Interviewer: The starting design is an 84-residue minibinder against TsaE, a tRNA threonylcarbamoyladenosine biosynthesis protein from a Clostridiales bacterium.

Target: MTTHLLSNSPQATKRLGHQLAAQLSGGDVVLLCGTLGAGKSELARGIAEGLGVEGPVTSPTFTLLNIYHTKKAPLHHFDWYRIEDPEELVLAGLDEEIGGNSITLIEWHERAPELIPQNHLVITLTPTDEQGREITLNPVGDFRLIHLHADDGLEIIE

Starting design: DEYYKPSNLFIFFPGRVVYLLAKNILKGKMNKEEVLSIASEYLSEEQFKKFKKEFGDYDFSGLSKEEIKKVLKRIREYLEEISQ

Computed backbone of the complex, before any changes:
């Protein structure tokens, strides 16, 4: 069951992240999809904030993986943009940082699709204008339905 | 008065080091000079001295993929230990 939302601003996209954080738990794997600048990092920032991360939440494009302690579970935030060969992750043992006891966010999963667990949530952000985004949440495999509600600047389309 | 701003972020440089090592190994760069060069970019002078003592003679030539994985895991664990 795919859920559709409209976000009218980066702040509304971050508020969606807060709602997601309340429902995510250890072992969950979330794929953040969209073009560069689509708002993936803003959503990730909202999720981290909702999990209780108080410091800066920075893009892991160059670090590959940022790990945050949270009240629920460790938050593992991957960006695979710079991956050339999925075996890079496997040989380094970084594939073992996916899922398990962590909440895992993956940007650019297309660089190593074979490493994605069978059960995961796909979130896709598509710009509608400079600040607006269409956002879809698609549970894959046995991933549960996420219950979302309208908020300031955030509409449920269906 | 000064505010307190605790950070939950761990800079995960041990994972980045072993990632860069893995990347170089897959490109055929398997000698100890490459290992030391990558490690030196992320370690203080004191940390690098300790790293070199423990791993300075490592060469991935002739190791199986599984043996390389084990060595990289050992390197990561060591870097985590000396980093705090």
């Amino acid at each position: 069951m795919t859920t559709h939302l409209l976000s009218n601003s980066p702040q509304a996209t971050k508020r969606l992240g807060h709602q997601l954080a309340a429902q995510l738990s250890g072992g969950d794997v979330v794929l953040l999809c969209g073009t560069l600048g689509a708002g993936k990092s803003e959503l990730a920032r909202g999720i981290a904030e909702g999990l209780g991360v108080e410091g800066p939440v920075t893009s892991p494009t160059f670090t590959l993986l940022n790990i945050y302690h949270t009240k629920k579970a460790p938050l593992h935030h991957f960006d695979w943009y710079r991956i050339e060969d999925p075996e890079e992750l496997v040989l380094a043992g970084l594939d073992e940082e996916i899922g398990g006891n962590s909440i895992t966010l993956i940007e650019w999963h297309e660089r190593a699709p074979e490493l994605i667990p069978q059960n995961h949530l796909v979130i896709t952000l598509t710009p509608t204008d400079e600040q607006g985004r269409e956002i879809t949440l698609n549970p894959v495999g046995d991933f549960r339905l996420i219950h979302l509600h309208a908020d300031d600047g955030l509409e449920i389309i269906e | 008065d000064e505010y307190y701003k605790p950070s939950n972020l761990f800079i995960f440089f041990p994972g980045r080091v072993v990632y860069l090592l893995a990347k170089n190994i897959l490109k055929g760069k398997m000698n100890k000079e490459e290992v030391l060069s990558i490690a030196s970019e992320y370690l203080s002078e004191e940390q690098f001295k300790k790293f070199k003592k423990e791993f300075g003679d490592y060469d991935f030539s002739g190791l199986s993929k599984e043996e390389i994985k084990k060595v990289l895991k050992r390197i990561r664990e060591y870097l985590e230990e000396i980093s705090q």

How does it sit?

Designer: All structures and binding outcomes here are predictions, not measurements. The binder's helices 1 and 4 meet around the target's L91, touching it with A22, I25, L26, I68, K69 and L72. The binder's Y19 lies against target L64, I83 and E88. Salt bridges link binder K23 and K27 to target E84, K65 to E87, and R76 to E97. The binder's N-terminal loop also forms backbone hydrogen bonds with target I67 and H69.

Interviewer: What does G15V do, in helix 1?

Designer: It is expected to help. Glycine only grazes the target's L94, whereas valine rests against it, probably adding hydrophobic burial. Binder K69 also reaches target V90. This becomes the best design so far.

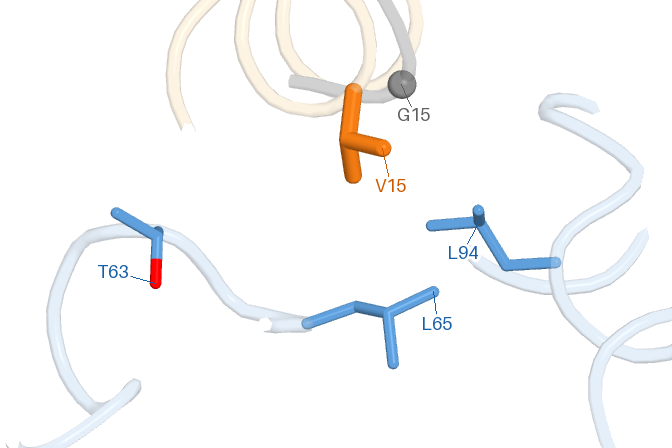
G15V near target T63, L65 and L94, with the old residue in gray, the new in orange and the target's in blue. These views use one predicted model apiece and draw its polar contacts as dashes; the discussion ignores those that don't recur across predictions.

Interviewer: And Y19W+K23R, further along that helix?

Designer: The predicted effect is positive, and both mutations are kept. Tryptophan retains tyrosine's contacts, including the hydrogen bond to target E88, and extends to R82. Arginine keeps the salt bridge to target E84, adds another to E88 and hydrogen-bonds to the backbone of R82, although binder K69 loses V90. A broader ring and a group that donates several hydrogen bonds both plausibly suit this patch, but their contributions can't be separated.

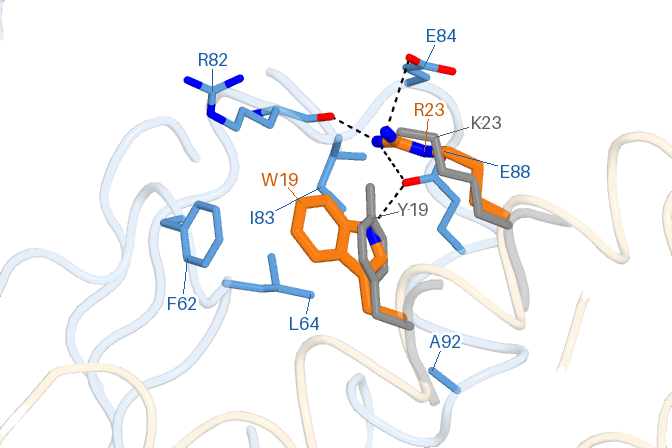
Y19W+K23R with target L64, R82, I83, E84 and E88.

Interviewer: How about F12N+R16P, in the loop and early in helix 1?

Designer: It scores level with the best design so far and isn't kept. Phenylalanine's contact with target N66 gives way to asparagine brushing L65 and I67. Proline still touches target T63 but loses arginine's contact and backbone hydrogen bond with F62. Those interactions appear dispensable.

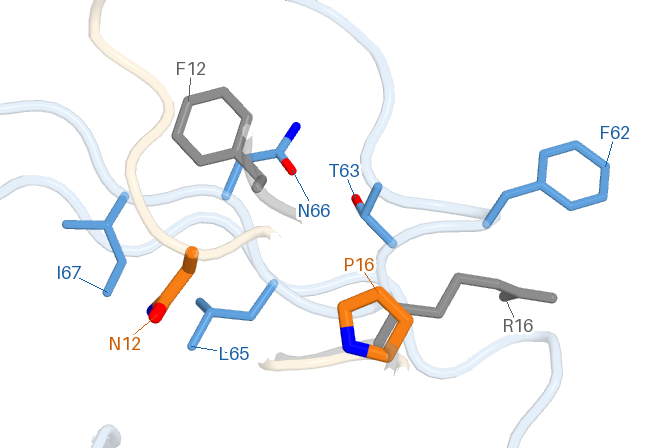
F12N+R16P beside target F62, T63, L65, N66 and I67.

Interviewer: What about D1S, at the N terminus?

Designer: The predicted effect is neutral, so D1 stays. Neither residue holds on to the target, which may be why removing the charge matters little.

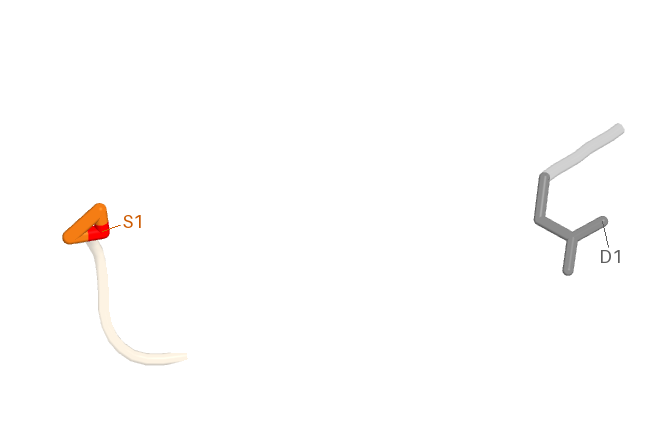
D1S, with the old binder laid onto the new pose and no target residue close enough to draw.

Interviewer: How does S7K+R23Y fare?

Designer: It scores below the best design so far and is dropped. Loop position 7 stays off the target. Tyrosine hydrogen-bonds to target E84 but gives up the salt bridges to E84 and E88 and the bond to R82's backbone. Losing a positive charge between glutamates is the likely cost, though it isn't tested alone. Renewed contacts from binder N8 and L9 to the target don't make up the difference.

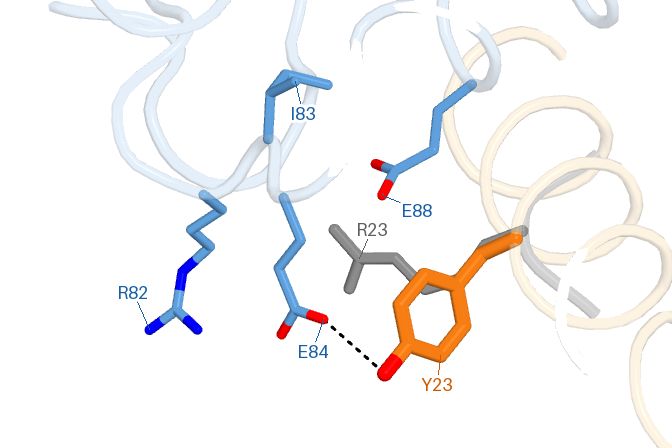
R23Y among target R82, I83, E84 and E88.

Interviewer: And V15S+V18W, both in helix 1?

Designer: That is computed to be strongly unfavorable and is discarded. The binder has no reliable placement, so I can only reason from the old contacts. V15 lies against target L65 and L94, which polar serine would suit poorly. V18 just skims target A92, where tryptophan may not fit. Either could be responsible.

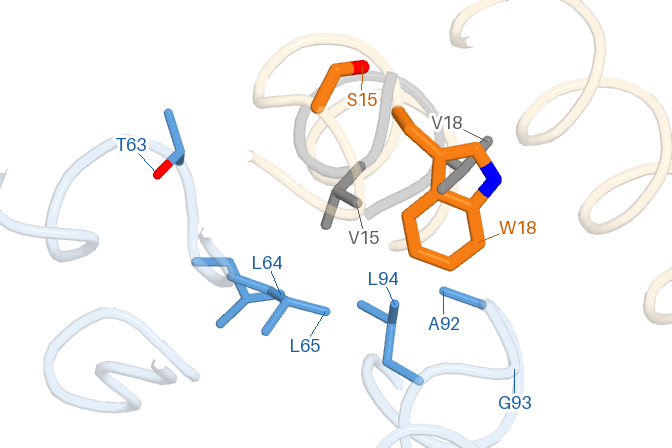
V15S+V18W laid onto the earlier design's pose, near target L64, L65, A92 and L94.

Interviewer: What does F12N do alone?

Designer: The score is essentially unchanged, and it isn't adopted. Asparagine touches target N66, as phenylalanine does, and adds a hydrogen bond to it. The position doesn't seem to need an aromatic ring.

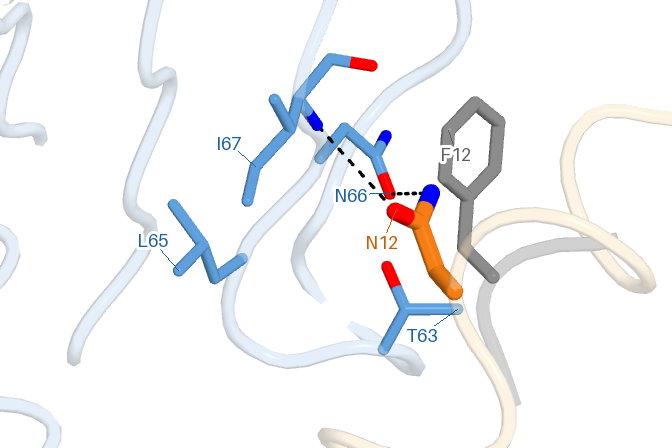
F12N next to target T63, L65, N66 and I67.

Interviewer: What happens with S7A+F12D+A22D+I68V?

Designer: It is far inferior by the score and is set aside. No dependable pose emerges. Beforehand, S7 is off the target, F12 touches its N66, A22 nestles against its E88, L91 and A92, and I68 meets its L91. Aspartate at 22 would put a negative charge beside a glutamate and hydrophobic residues, while valine shortens the reach to L91. Both are suspects, but neither is isolated.

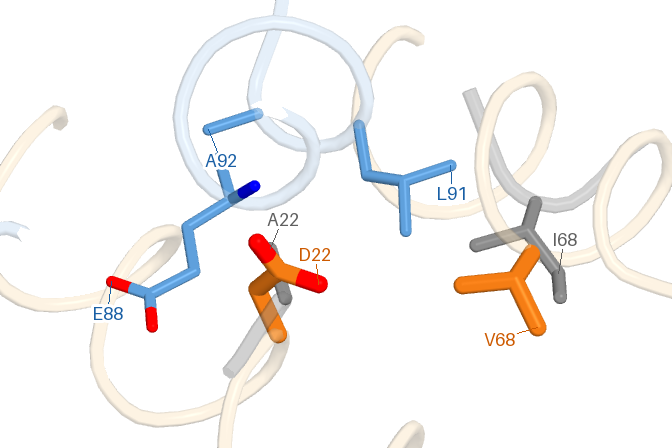
A22D+I68V with target E88, L91 and A92.

Interviewer: And V18I?

Designer: It is expected to make little difference, so valine stays. Isoleucine's extra carbon turns a glancing contact with target A92 into a fuller one, apparently without benefit.

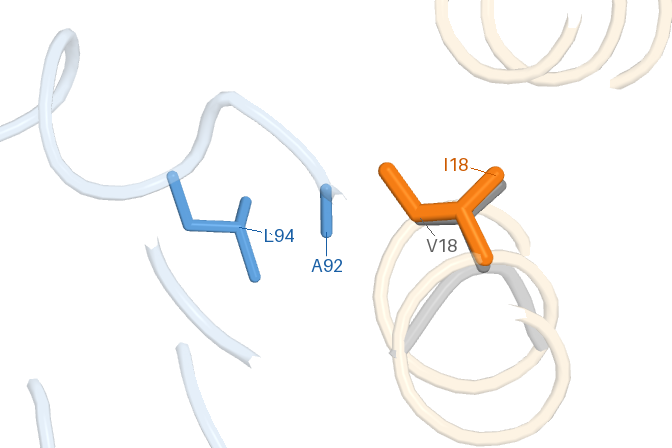
V18I near target A92 and L94.

Interviewer: How does F12S+W19L+R23N+L72Y come out?

Designer: The predicted effect is strongly negative, and none of it is kept. The binder's position becomes uncertain. The replaced residues all touch the target: F12 at N66, W19 from L64 to E88, R23 at R82, E84 and E88, and L72 at L91. Leucine can't supply tryptophan's hydrogen bond, asparagine lacks arginine's charge, and tyrosine may crowd L91. The damage could be cumulative.

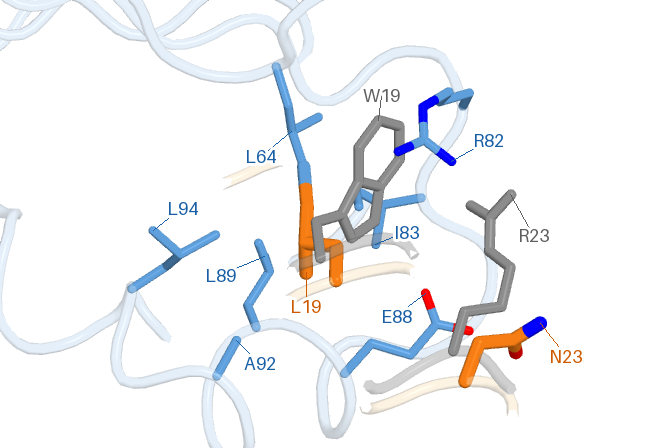
W19L+R23N with target L64, R82, I83 and E88.

Interviewer: What about F12N+F13I+R16P+L21I, spanning the loop and helix 1?

Designer: It is superior by the score and becomes the best design so far. The contacts don't explain why. N12 lets go of target N66, P16 keeps T63 but loses F62, and positions 13 and 21 don't engage the target before or after. Since F12N+R16P is neutral, F13I or L21I may contribute, perhaps through the binder's own packing, but neither is tried separately.

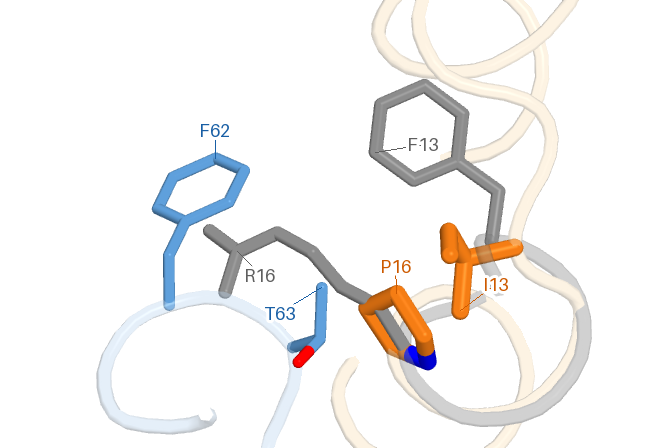
R16P and F13I, with target F62 and T63.

Interviewer: And N8Q+E41Q, in the loop and helix 2?

Designer: It scores about the same and isn't carried forward. The pose shifts, but neither position has a lasting contact with the target in either design. Even N8's starting hydrogen bonds to target H69 are already gone.

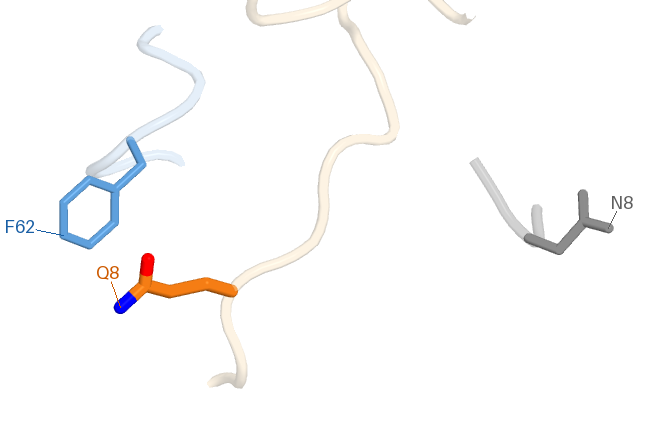
N8Q, with the old binder laid onto the new pose and target F62 drawn.

Interviewer: What does A22V do, in helix 1?

Designer: It is expected to hurt badly, so alanine stays. Alanine sits against target L91 and A92. Valine keeps those and adds E88, and binder V18 gains A92, but binder I25 loses L91. I infer that the space is tight and a branched side chain disturbs the fit around L91. That also agrees with the poor result for the design containing A22D.

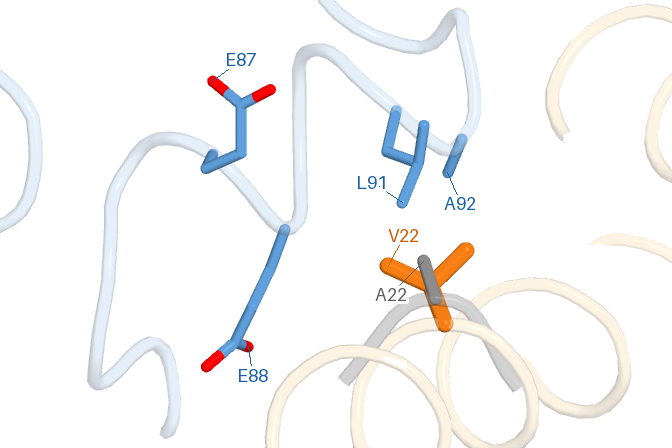
A22V against target E87, E88, L91 and A92.

Interviewer: How about P6R+Y42F, in the loop and helix 2?

Designer: The computed effect is negligible, and the pair is left out. Position 6 stays clear of the target. Y42's faint touch on target F62 disappears with phenylalanine, and seems to matter little.

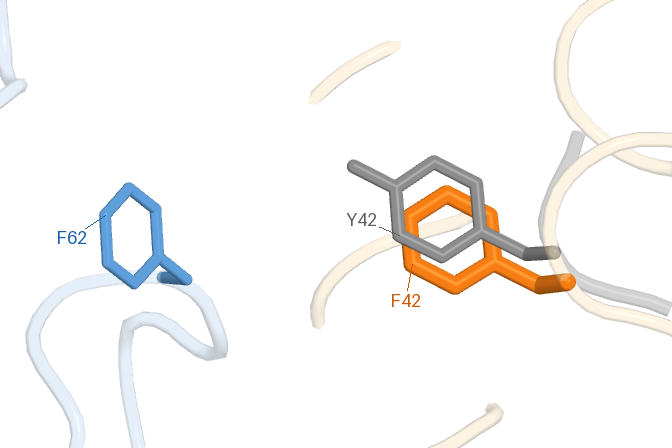
Y42F near target F62.

Interviewer: And N8Q by itself?

Designer: It ties with the best design so far, which stands. Lengthening the amide side chain still brings no persistent contact with the target.

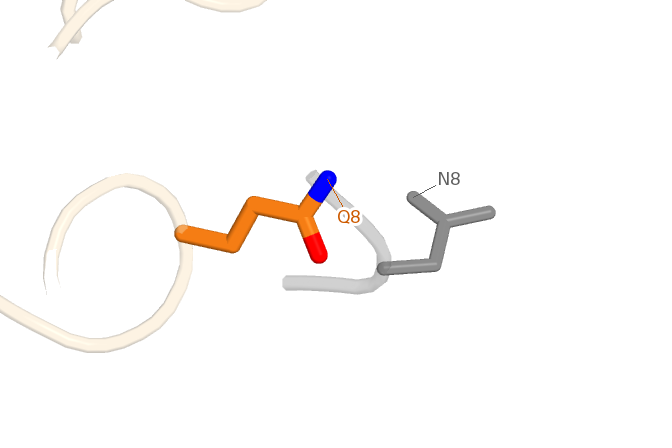
N8Q, with the old binder laid onto the new pose and no target residue within drawing range.

Interviewer: What if it's N8Q+S83G, with a change near the C terminus?

Designer: The prediction is flat, so neither is retained. Both positions remain unengaged. Glycine can weaken a helix, but may cost little this near the end of helix 4.

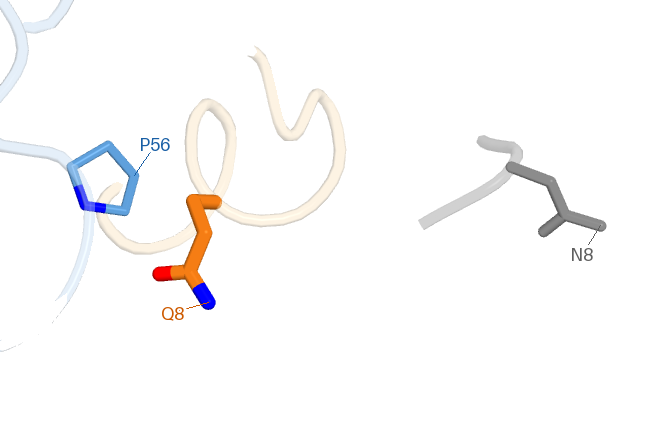
N8Q and target P56, with the old binder laid onto the new pose.

Interviewer: How does K69F do, in helix 4?

Designer: It is computed to be unfavorable, and lysine stays. Lysine lies against target L91, presumably using its flexible hydrocarbon stem. Phenylalanine meets G93 instead, and binder N8 gains a hydrogen bond to the backbone of target E54. Leaving L91 probably costs something, as might losing a positive charge near an acidic surface.

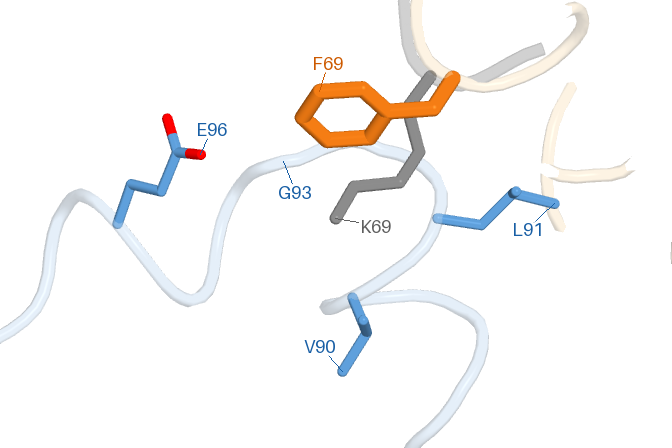
K69F with target V90, L91, G93 and E96.

Interviewer: And L79V, in the same helix?

Designer: No real change is predicted, so it isn't kept. Neither side chain settles against the target, and the smaller one seems tolerated.

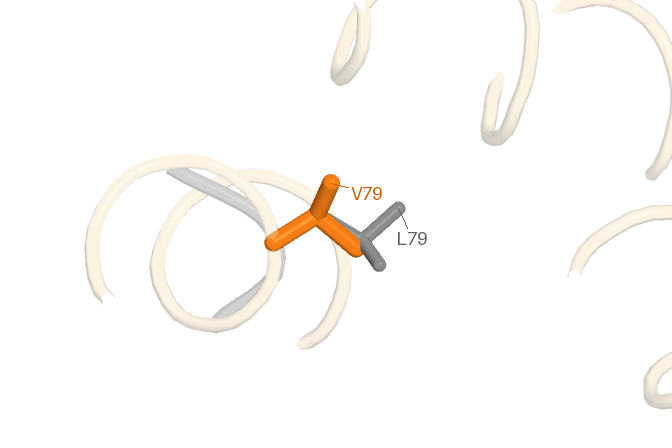
L79V, with no target residue near enough to show.

Interviewer: Which design is best overall?

Designer: The one carrying F12N+F13I+G15V+R16P+Y19W+L21I+K23R. It scores far above the start, and its interface is predicted with confidence.

Final design: DEYYKPSNLFINIPVPVVWLIARNILKGKMNKEEVLSIASEYLSEEQFKKFKKEFGDYDFSGLSKEEIKKVLKRIREYLEEISQ

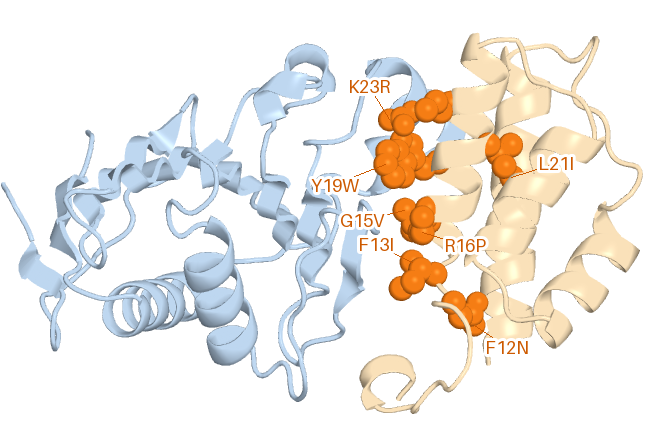
The final complex, with the target pale blue, the binder pale orange and side chains that differ from the start as orange spheres.

Interviewer: So what does this target want from a binder?

Designer: The predictions favor a close fit around target L91, made by binder A22, I25, L26, I68, K69 and L72, with position 22 kept small. They favor a compact hydrophobic residue at 15 against target L64, L65 and L94, and a broad aromatic at 19 that covers L64, R82 and I83 while hydrogen-bonding to E88. Positive charges meet the target's glutamates: R23 at E84 and E88, K27 at E84, K65 at E87, and R76 at E97. Of these, only position 23 is varied.

They argue against valine at 22 and phenylalanine at 69. Less certainly, because these come in combinations, avoid aspartate at 22, an uncharged residue at 23, a smaller one at 19, and serine at 15 together with tryptophan at 18. The N-terminal loop's starting contacts look optional, and the favored interface rests on helices 1 and 4.